The binder covered a patch of archaeal prefoldin subunit beta where a β-hairpin lies beside two helices. The hairpin offered a strand edge for backbone pairing, and the helices carried a mix of acidic and nonpolar side chains.

Target sequence: MNEISPKLQNQIAQFQQLQQQLQTILSQKLQMEAQLREVENTLEELGKVTDDAPIYKNVGSLLIKATDKDSVVKEIEDDKETLEVRVKTLNRQEKQMRERYQSMQDQLQKALGGAGAPPGMN

Starting sequence of the 72-residue minibinder: SDVTVRRAMRRRAETASEADIRSTLAALEEAGDDPKAIVIIVDGDGQRGRLTAKEDPEVFEELKAEFRRRLQ

Computed backbone of the complex, before any changes:
Amino acid sequence: MNEISPKLQNQIAQFQQLQQQLQTILSQKLQMEAQLREVENTLEELGKVTDDAPIYKNVGSLLIKATDKDSVVKEIEDDKETLEVRVKTLNRQEKQMRERYQSMQDQLQKALGGAGAPPGMN
Amino acid sequence: SDVTVRRAMRRRAETASEADIRSTLAALEEAGDDPKAIVIIVDGDGQRGRLTAKEDPEVFEELKAEFRRRLQ
Repeated sequence: MNEISPKLQNQIAQFQQLQQQLQTILSQKLQMEAQLREVENTLEELGKVTDDAPIYKNVGSLLIKATDKDSVVKEIEDDKETLEVRVKTLNRQEKQMRERYQSMQDQLQKALGGAGAPPGMN
Repeated sequence: SDVTVRRAMRRRAETASEADIRSTLAALEEAGDDPKAIVIIVDGDGQRGRLTAKEDPEVFEELKAEFRRRLQ
């Protein structure tokens, strides 16, 4: 029957690797967004409690009552800023990867005449 | 987030010294008895979890039991 050339086989393999890379970026982004949401929820709850509410945090193998709410809030706000930067970077990487994916999908559809293209090449 | 707290605290129960286990158990008892207390845990991967007596009473009891087992 019709055979796929070695060059075209390499292009299909590269496209499949690109799909895997995109899935990895999306998984990392979703994980980071979940961490950001947890940090935001914790800051919201800390903003609702009175200054005398006990706050416990883990330090090494110990669970320690913090003496300064503002210090705890600042630590979490710093984490939030770091996570926000990471999410922006992942969004940019995802956008770039989707553009590469679309470009290679178009190239493969032309080379294959629209038939025989692997699933998920629409 | 209670998955993060359970994992981090169980690892500590397995690896900490007896003195550290006594200290942590006392803190869990204090925090679990105070409806205003908030416990914030960061695991080894940097993920945060939150624990309060209002939202997570069963988690406090599980953790206290785990730490008590280590003391005998």

All structures and binding effects described here were computed, and none was measured.

The binder's first strand paired with the hairpin from target P54 to N58. Its second helix lay over target Y56 and L63, and its second strand faced the target's helices. Each variant was made from the parent, meaning the best design up to that point.

The first variant was A31L/I40F. Binder A31, in the second helix, had rested on target Y56, while I40, in the first strand, had touched target T42 and paired with the backbone of target Y56 and N58. Once the binder acquired these edits, the complex was predicted to be far less stable. No reliable binding arrangement emerged, so crowding by the larger side chains was only a possible explanation.

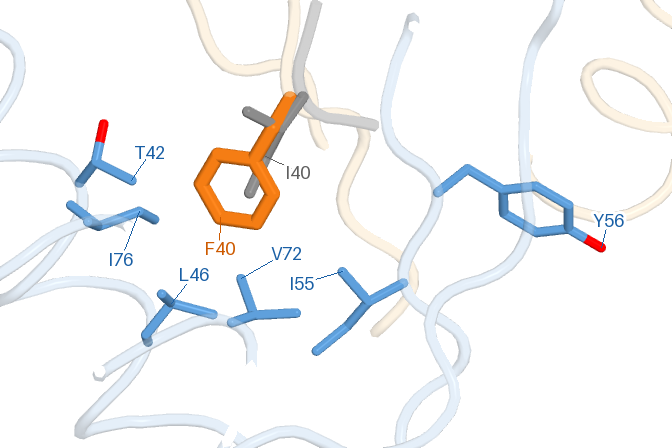
Binder I40F is shown near target T42, L46, I55 and Y56, with the old side chain gray, the new one orange and target residues blue. Throughout, dashed lines are the polar contacts of just the one model drawn; the discussion ignores those that don't recur across predictions.

In I38L/Q47R, the original first-strand isoleucine had touched target V49, and the second-strand glutamine had touched target Q35. Applied to the parent, the pair favored predicted binding, and this variant became the parent. Binder L38 kept the backbone pairing and lay against target L46, while R47 formed a salt bridge to target E38 as binder R50 lost its own. The new arginine may have been better placed to meet this acidic helix, though neither edit was tested alone.

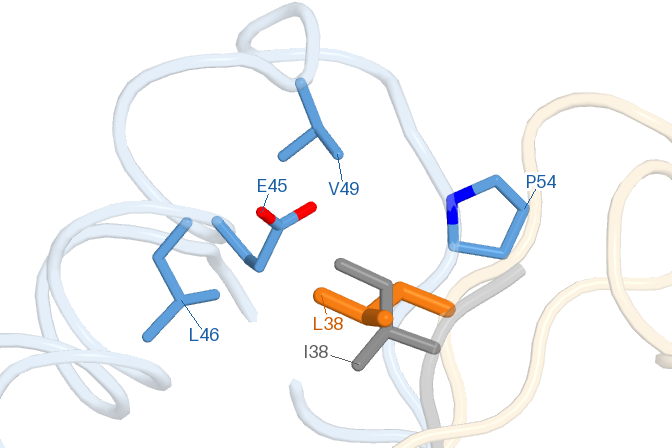
Binder I38L is shown with target E45, L46, V49 and P54.

E30V/D34M removed two acidic groups. Binder E30, in the second helix, had hydrogen-bonded to target Y56, and D34, in the following loop, had touched target P54. With both edits in place, the modelled binder fell far short of the parent. M34 still met target P54, but V30 hardly reached target Y56, and binder A37 lost contact with that ring too. Nonpolar groups may have suited this edge of the interface less than well-hydrated carboxylates.

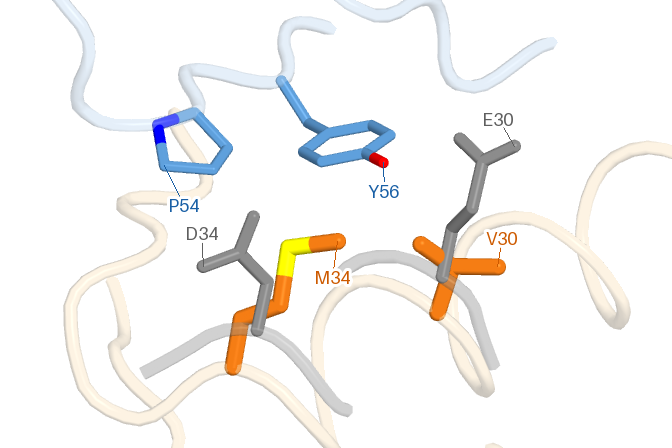
Binder E30V/D34M is shown with target P54 and Y56.

A16L/I41Y enlarged a loop alanine that had grazed target S61 and a first-strand isoleucine that had touched target N58. Within the binder, this change decreased predicted affinity. Both new side chains lay against those same partners, but hydrogen bonds from binder T24 to target S61 and from binder D45 to target Q35 disappeared. The added bulk perhaps shifted the binder on its site.

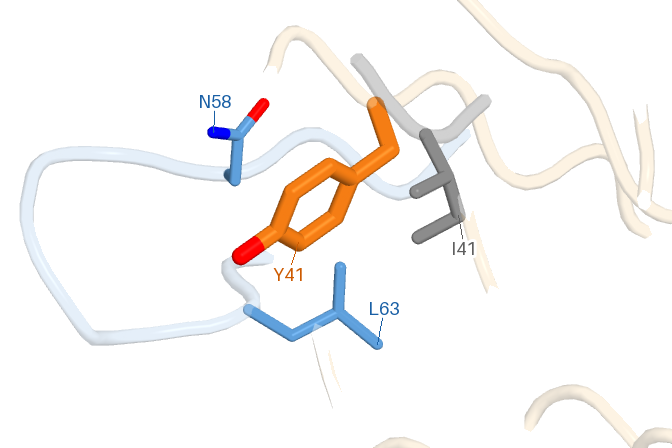
Binder I41Y is shown with target N58 and L63.

V39A/G46P altered both binder strands, where V39 had nestled against target Y56 and L63, and G46 had only brushed target Q35 and E38. For this variant, computed affinity declined sharply, and the binder could not be placed with confidence. Alanine offers less nonpolar surface, and proline restricts the backbone and lacks an amide hydrogen, so either could have undermined the sheet.

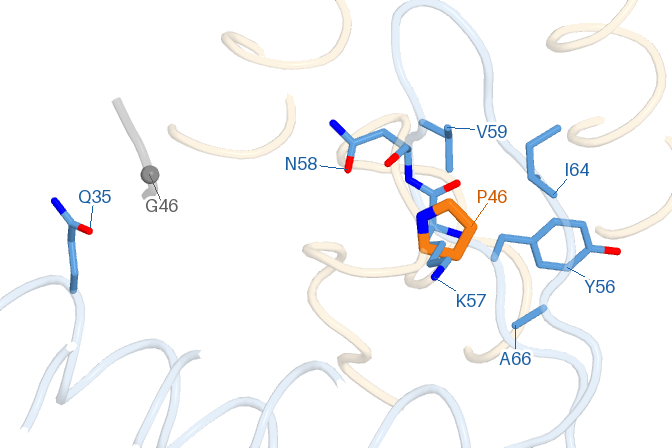
Binder G46P is laid onto the parent's pose, with target Q35, K57, N58 and V59.

T4I/R12Y changed the first helix. Binder T4 had made no lasting target contact, whereas R12 had touched target N58 and S61 and hydrogen-bonded to the backbone of target G60. With these edits acquired, the complex was expected to be more stable, and both were carried forward. Y12 hydrogen-bonded to target N58 and covered target G60 and S61, while I4 just reached target E38. The gain might have come from replacing the flexible, charged arginine or from the new isoleucine, and the contacts did not settle which.

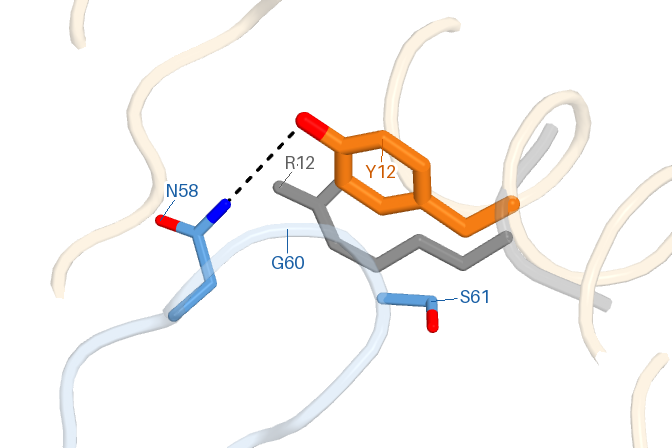
Binder R12Y is shown with target N58, G60 and S61.

A31F/I40T replaced the alanine against target Y56 and the isoleucine against target T42 and L46. Applied to the parent, it strongly disfavored predicted binding. No dependable complex was obtained. A ring at position 31 may have been too large, or threonine at 40 too small and polar for its surroundings.

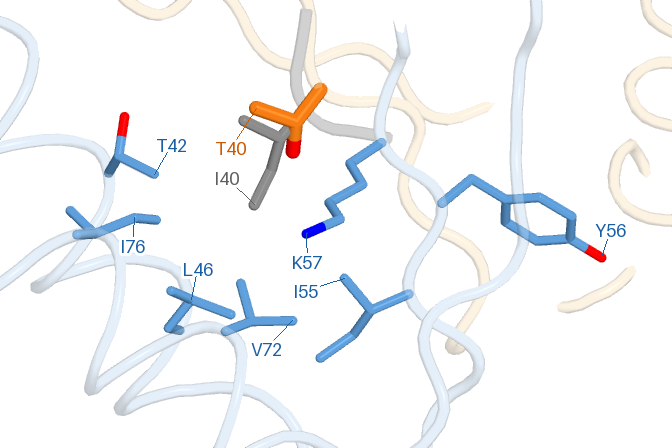
Binder I40T is laid onto the parent's pose, with target T42, L46, I55 and I76.

In A27I/L38R, the second-helix alanine had sat on target Y56 and L63, and the leucine on target L46 and V49. With these edits in place, the binder was predicted to underperform the parent by a wide margin. I27 additionally reached target I64, and R38 formed a salt bridge to target E45, but the leucine's packing was gone, as were the hydrogen bonds from binder D20 and T24 to target S61. The new contacts apparently could not repay those losses.

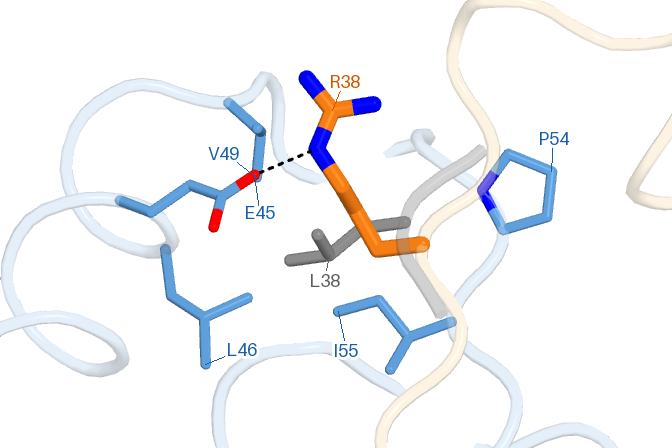
Binder L38R is shown with target E45, L46 and V49.

Y12E/V39F replaced the tyrosine at target N58, G60 and S61 and the valine on target Y56 and L63. Within the binder, the change lowered computed affinity. E12 touched only target S61, and although F39 kept the valine's partners, binder I40 lost its backbone bond to target N58. The larger ring may have pried the paired strands apart, though its effect was not isolated.

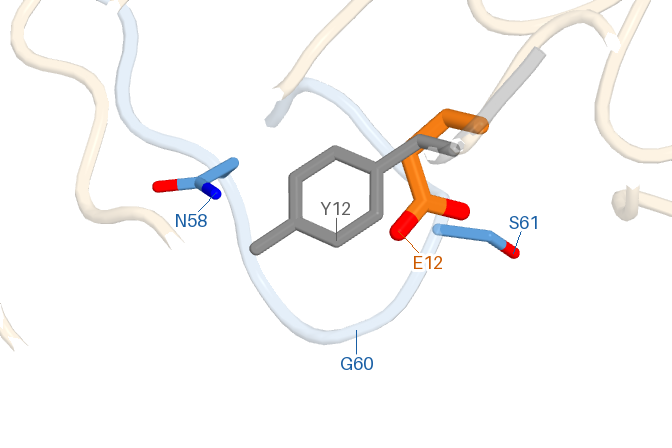
Binder Y12E is shown with target N58, G60 and S61.

R48M/R50T removed two second-strand arginines. Binder R48 had touched target V39 and formed a salt bridge to target D79, and R50 had formed one to target E45. For this variant, predicted affinity improved, making it the new parent. M48 kept the backbone bond to target E38 and settled against target V39, T42 and I76, while T50 met target T42 and E45. Covering nonpolar surface between the target's helices was plausibly worth more than the salt bridges, whose charges compete with water.

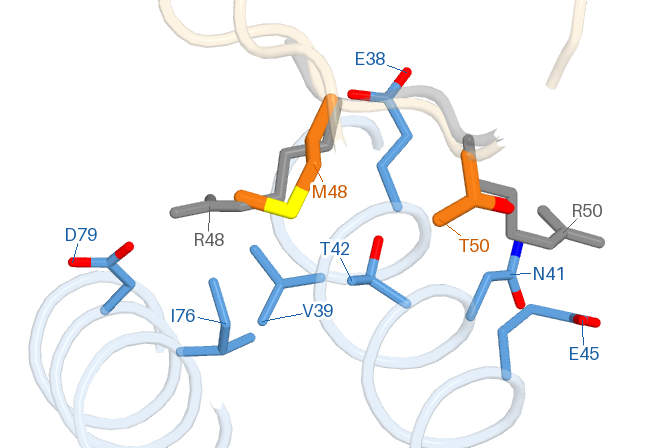
Binder R48M/R50T is shown with target V39, T42, E45, I76 and D79.

A16W/I40Y put aromatic rings where the alanine had skimmed target S61 and the isoleucine had contacted target T42, L46 and K57. Once the binder took on both, the modelled complex was less stable. W16 lay on target S61, while binder Y12 lost its hold on the hairpin turn. Y40 reached target I55, V72 and I76 but gave up the backbone bond to target N58, suggesting that the rings fitted only at the cost of existing contacts.

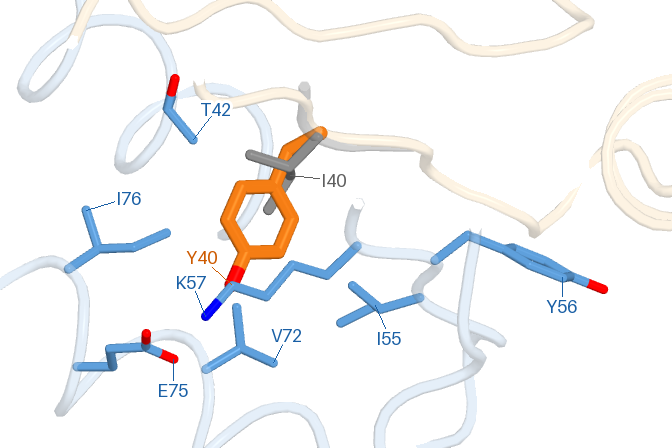
Binder I40Y is shown with target I55, K57, V72 and I76.

Y12F/V42T took the hydroxyl off the ring covering target G60 and S61, and added one to the residue whose backbone bonded to target N58. Applied to the parent, the pair was roughly neutral for predicted binding and was not kept. F12 still covered the turn and T42 retained the backbone bond, so neither hydroxyl seemed decisive.

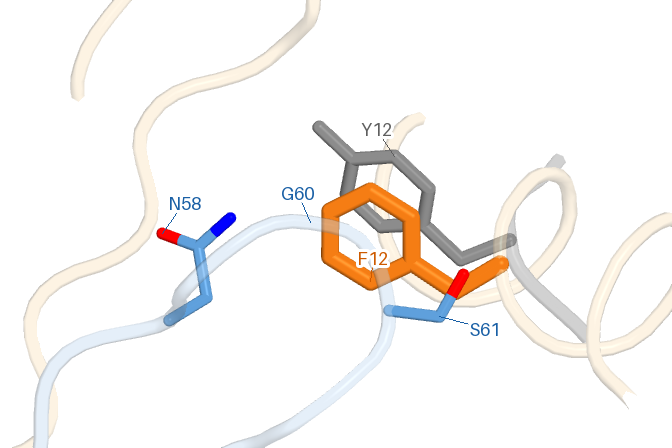
Binder Y12F is shown with target N58, G60 and S61.

Y12L/L38I replaced the same tyrosine and restored isoleucine where leucine had touched target E45, L46 and V49. With these edits in place, the binder was expected to match the parent, which was retained. L12 touched target S61, and I38 kept the leucine's partners while adding target I55. Either isomer seemed adequate at 38, hinting that Q47R had mattered more in the earlier pair.

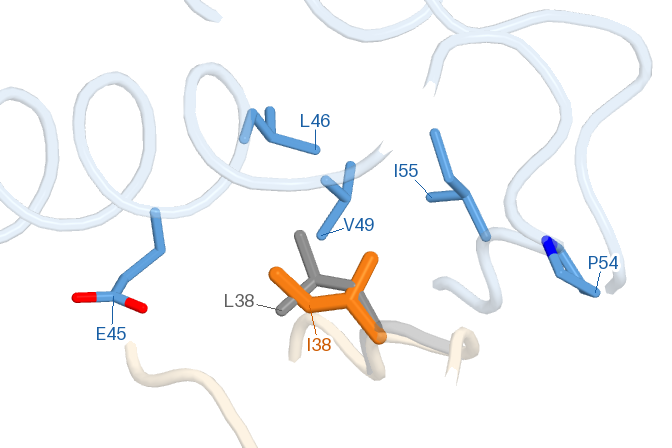
Binder L38I is shown with target E45, L46, V49 and I55.

Y12E/E30D put an acid in place of the ring on target G60 and S61 and shortened the glutamate bonded to target Y56. Within the binder, this change left computed affinity about the same, and the parent stayed. E12 hydrogen-bonded to target S61, while D30 scarcely reached target Y56. The bond to Y56 thus looked dispensable, at least with an acid still at 30, and V39F became the likelier cause of the decline in Y12E/V39F.

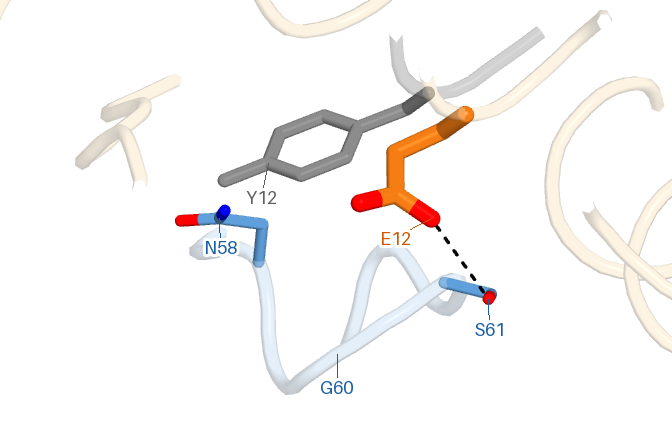
Binder Y12E is drawn beside target N58, G60 and S61.

Y12F/D56N changed the tyrosine on the target's hairpin turn and a binder loop aspartate with no persistent target contact. For this variant, predicted affinity held about steady, and neither edit was adopted. F12 touched target S61, and N56 still found no regular partner. As in the three preceding variants, hydrogen bonds from binder D20 to target S61 and from binder T24 to target L63 were lost, apparently at little cost.

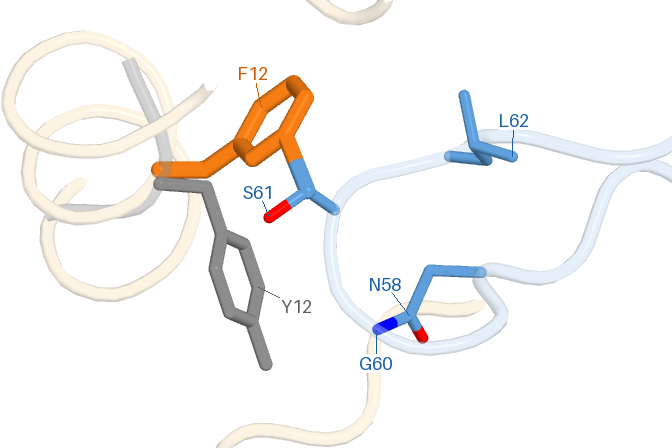
Binder Y12F is drawn beside target N58, G60, S61 and L62.

In I41K/D45P, the isoleucine had leaned on target N58, and the loop aspartate had made a backbone hydrogen bond to target Q35. Once the binder acquired the pair, the complex was predicted to be much less stable. There was no trustworthy structure to explain this, but a charge in the pairing strand or a proline constraining the loop could have been responsible.

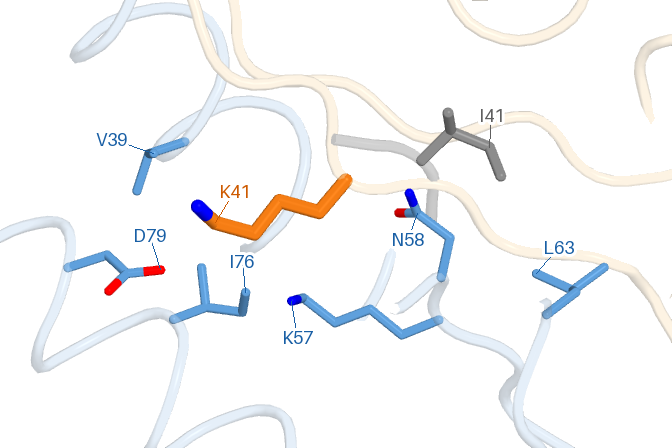
Binder I41K is laid onto the parent's pose, with target K57, N58 and L63.

E30M/I40M replaced the glutamate on target Y56 and the isoleucine against target T42, L46 and K57. Applied to the parent, it disfavored modelled binding. M30 made little contact with target Y56. M40 kept the backbone pairing but traded target L46 and K57 for I55, V72 and I76, and binder L38 lost target V49. Either the missing acid or the loss of a β-branched, strand-favoring residue might have accounted for the decline.

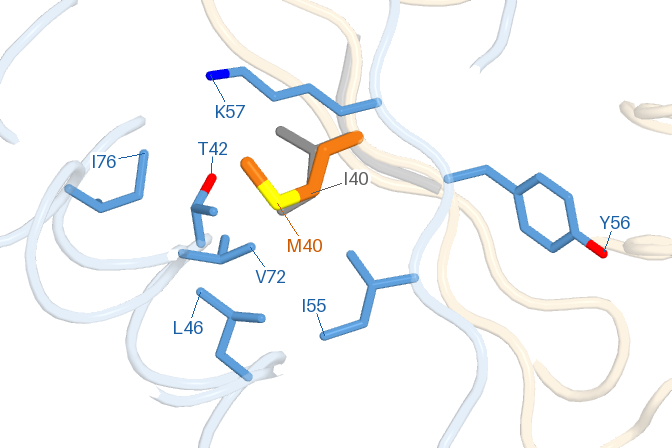
Binder I40M is shown with target T42, L46, I55, V72 and I76.

The best design overall carried T4I/R12Y/I38L/Q47R/R48M/R50T. It was predicted to bind far better than the starting design, and its interface was modelled with confidence.

Final sequence: SDVIVRRAMRRYAETASEADIRSTLAALEEAGDDPKALVIIVDGDGRMGTLTAKEDPEVFEELKAEFRRRLQ

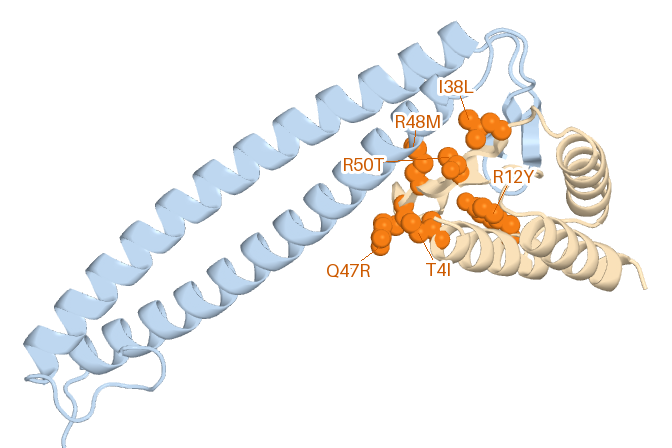
The whole final complex is shown with the target pale blue, the binder pale orange and the side chains that differ from the start as orange spheres.

The predictions favored a binder whose residues 38 to 42 paired with the target's hairpin edge, with leucine or isoleucine at 38, valine at 39 and isoleucine at 40 and 41. Beside that strand, they favored keeping small alanines at binder 27 and 31 over target Y56. Facing the helices, the preferred combination was arginine at binder 47 for target E38, methionine at 48 for target V39, T42 and I76, and threonine at 50. Binder position 12 accepted aromatic, aliphatic and acidic residues, and position 30 accepted either acid.

Because edits came in pairs, the blame for each predicted loss was shared. Within that limit, the predictions favored avoiding extra bulk at binder 27, 31 and 39 to 41, smaller residues at 39 or 40, positive charge at 38 or 41, proline at 45 or 46, and nonpolar replacements for the acids at 30 and 34.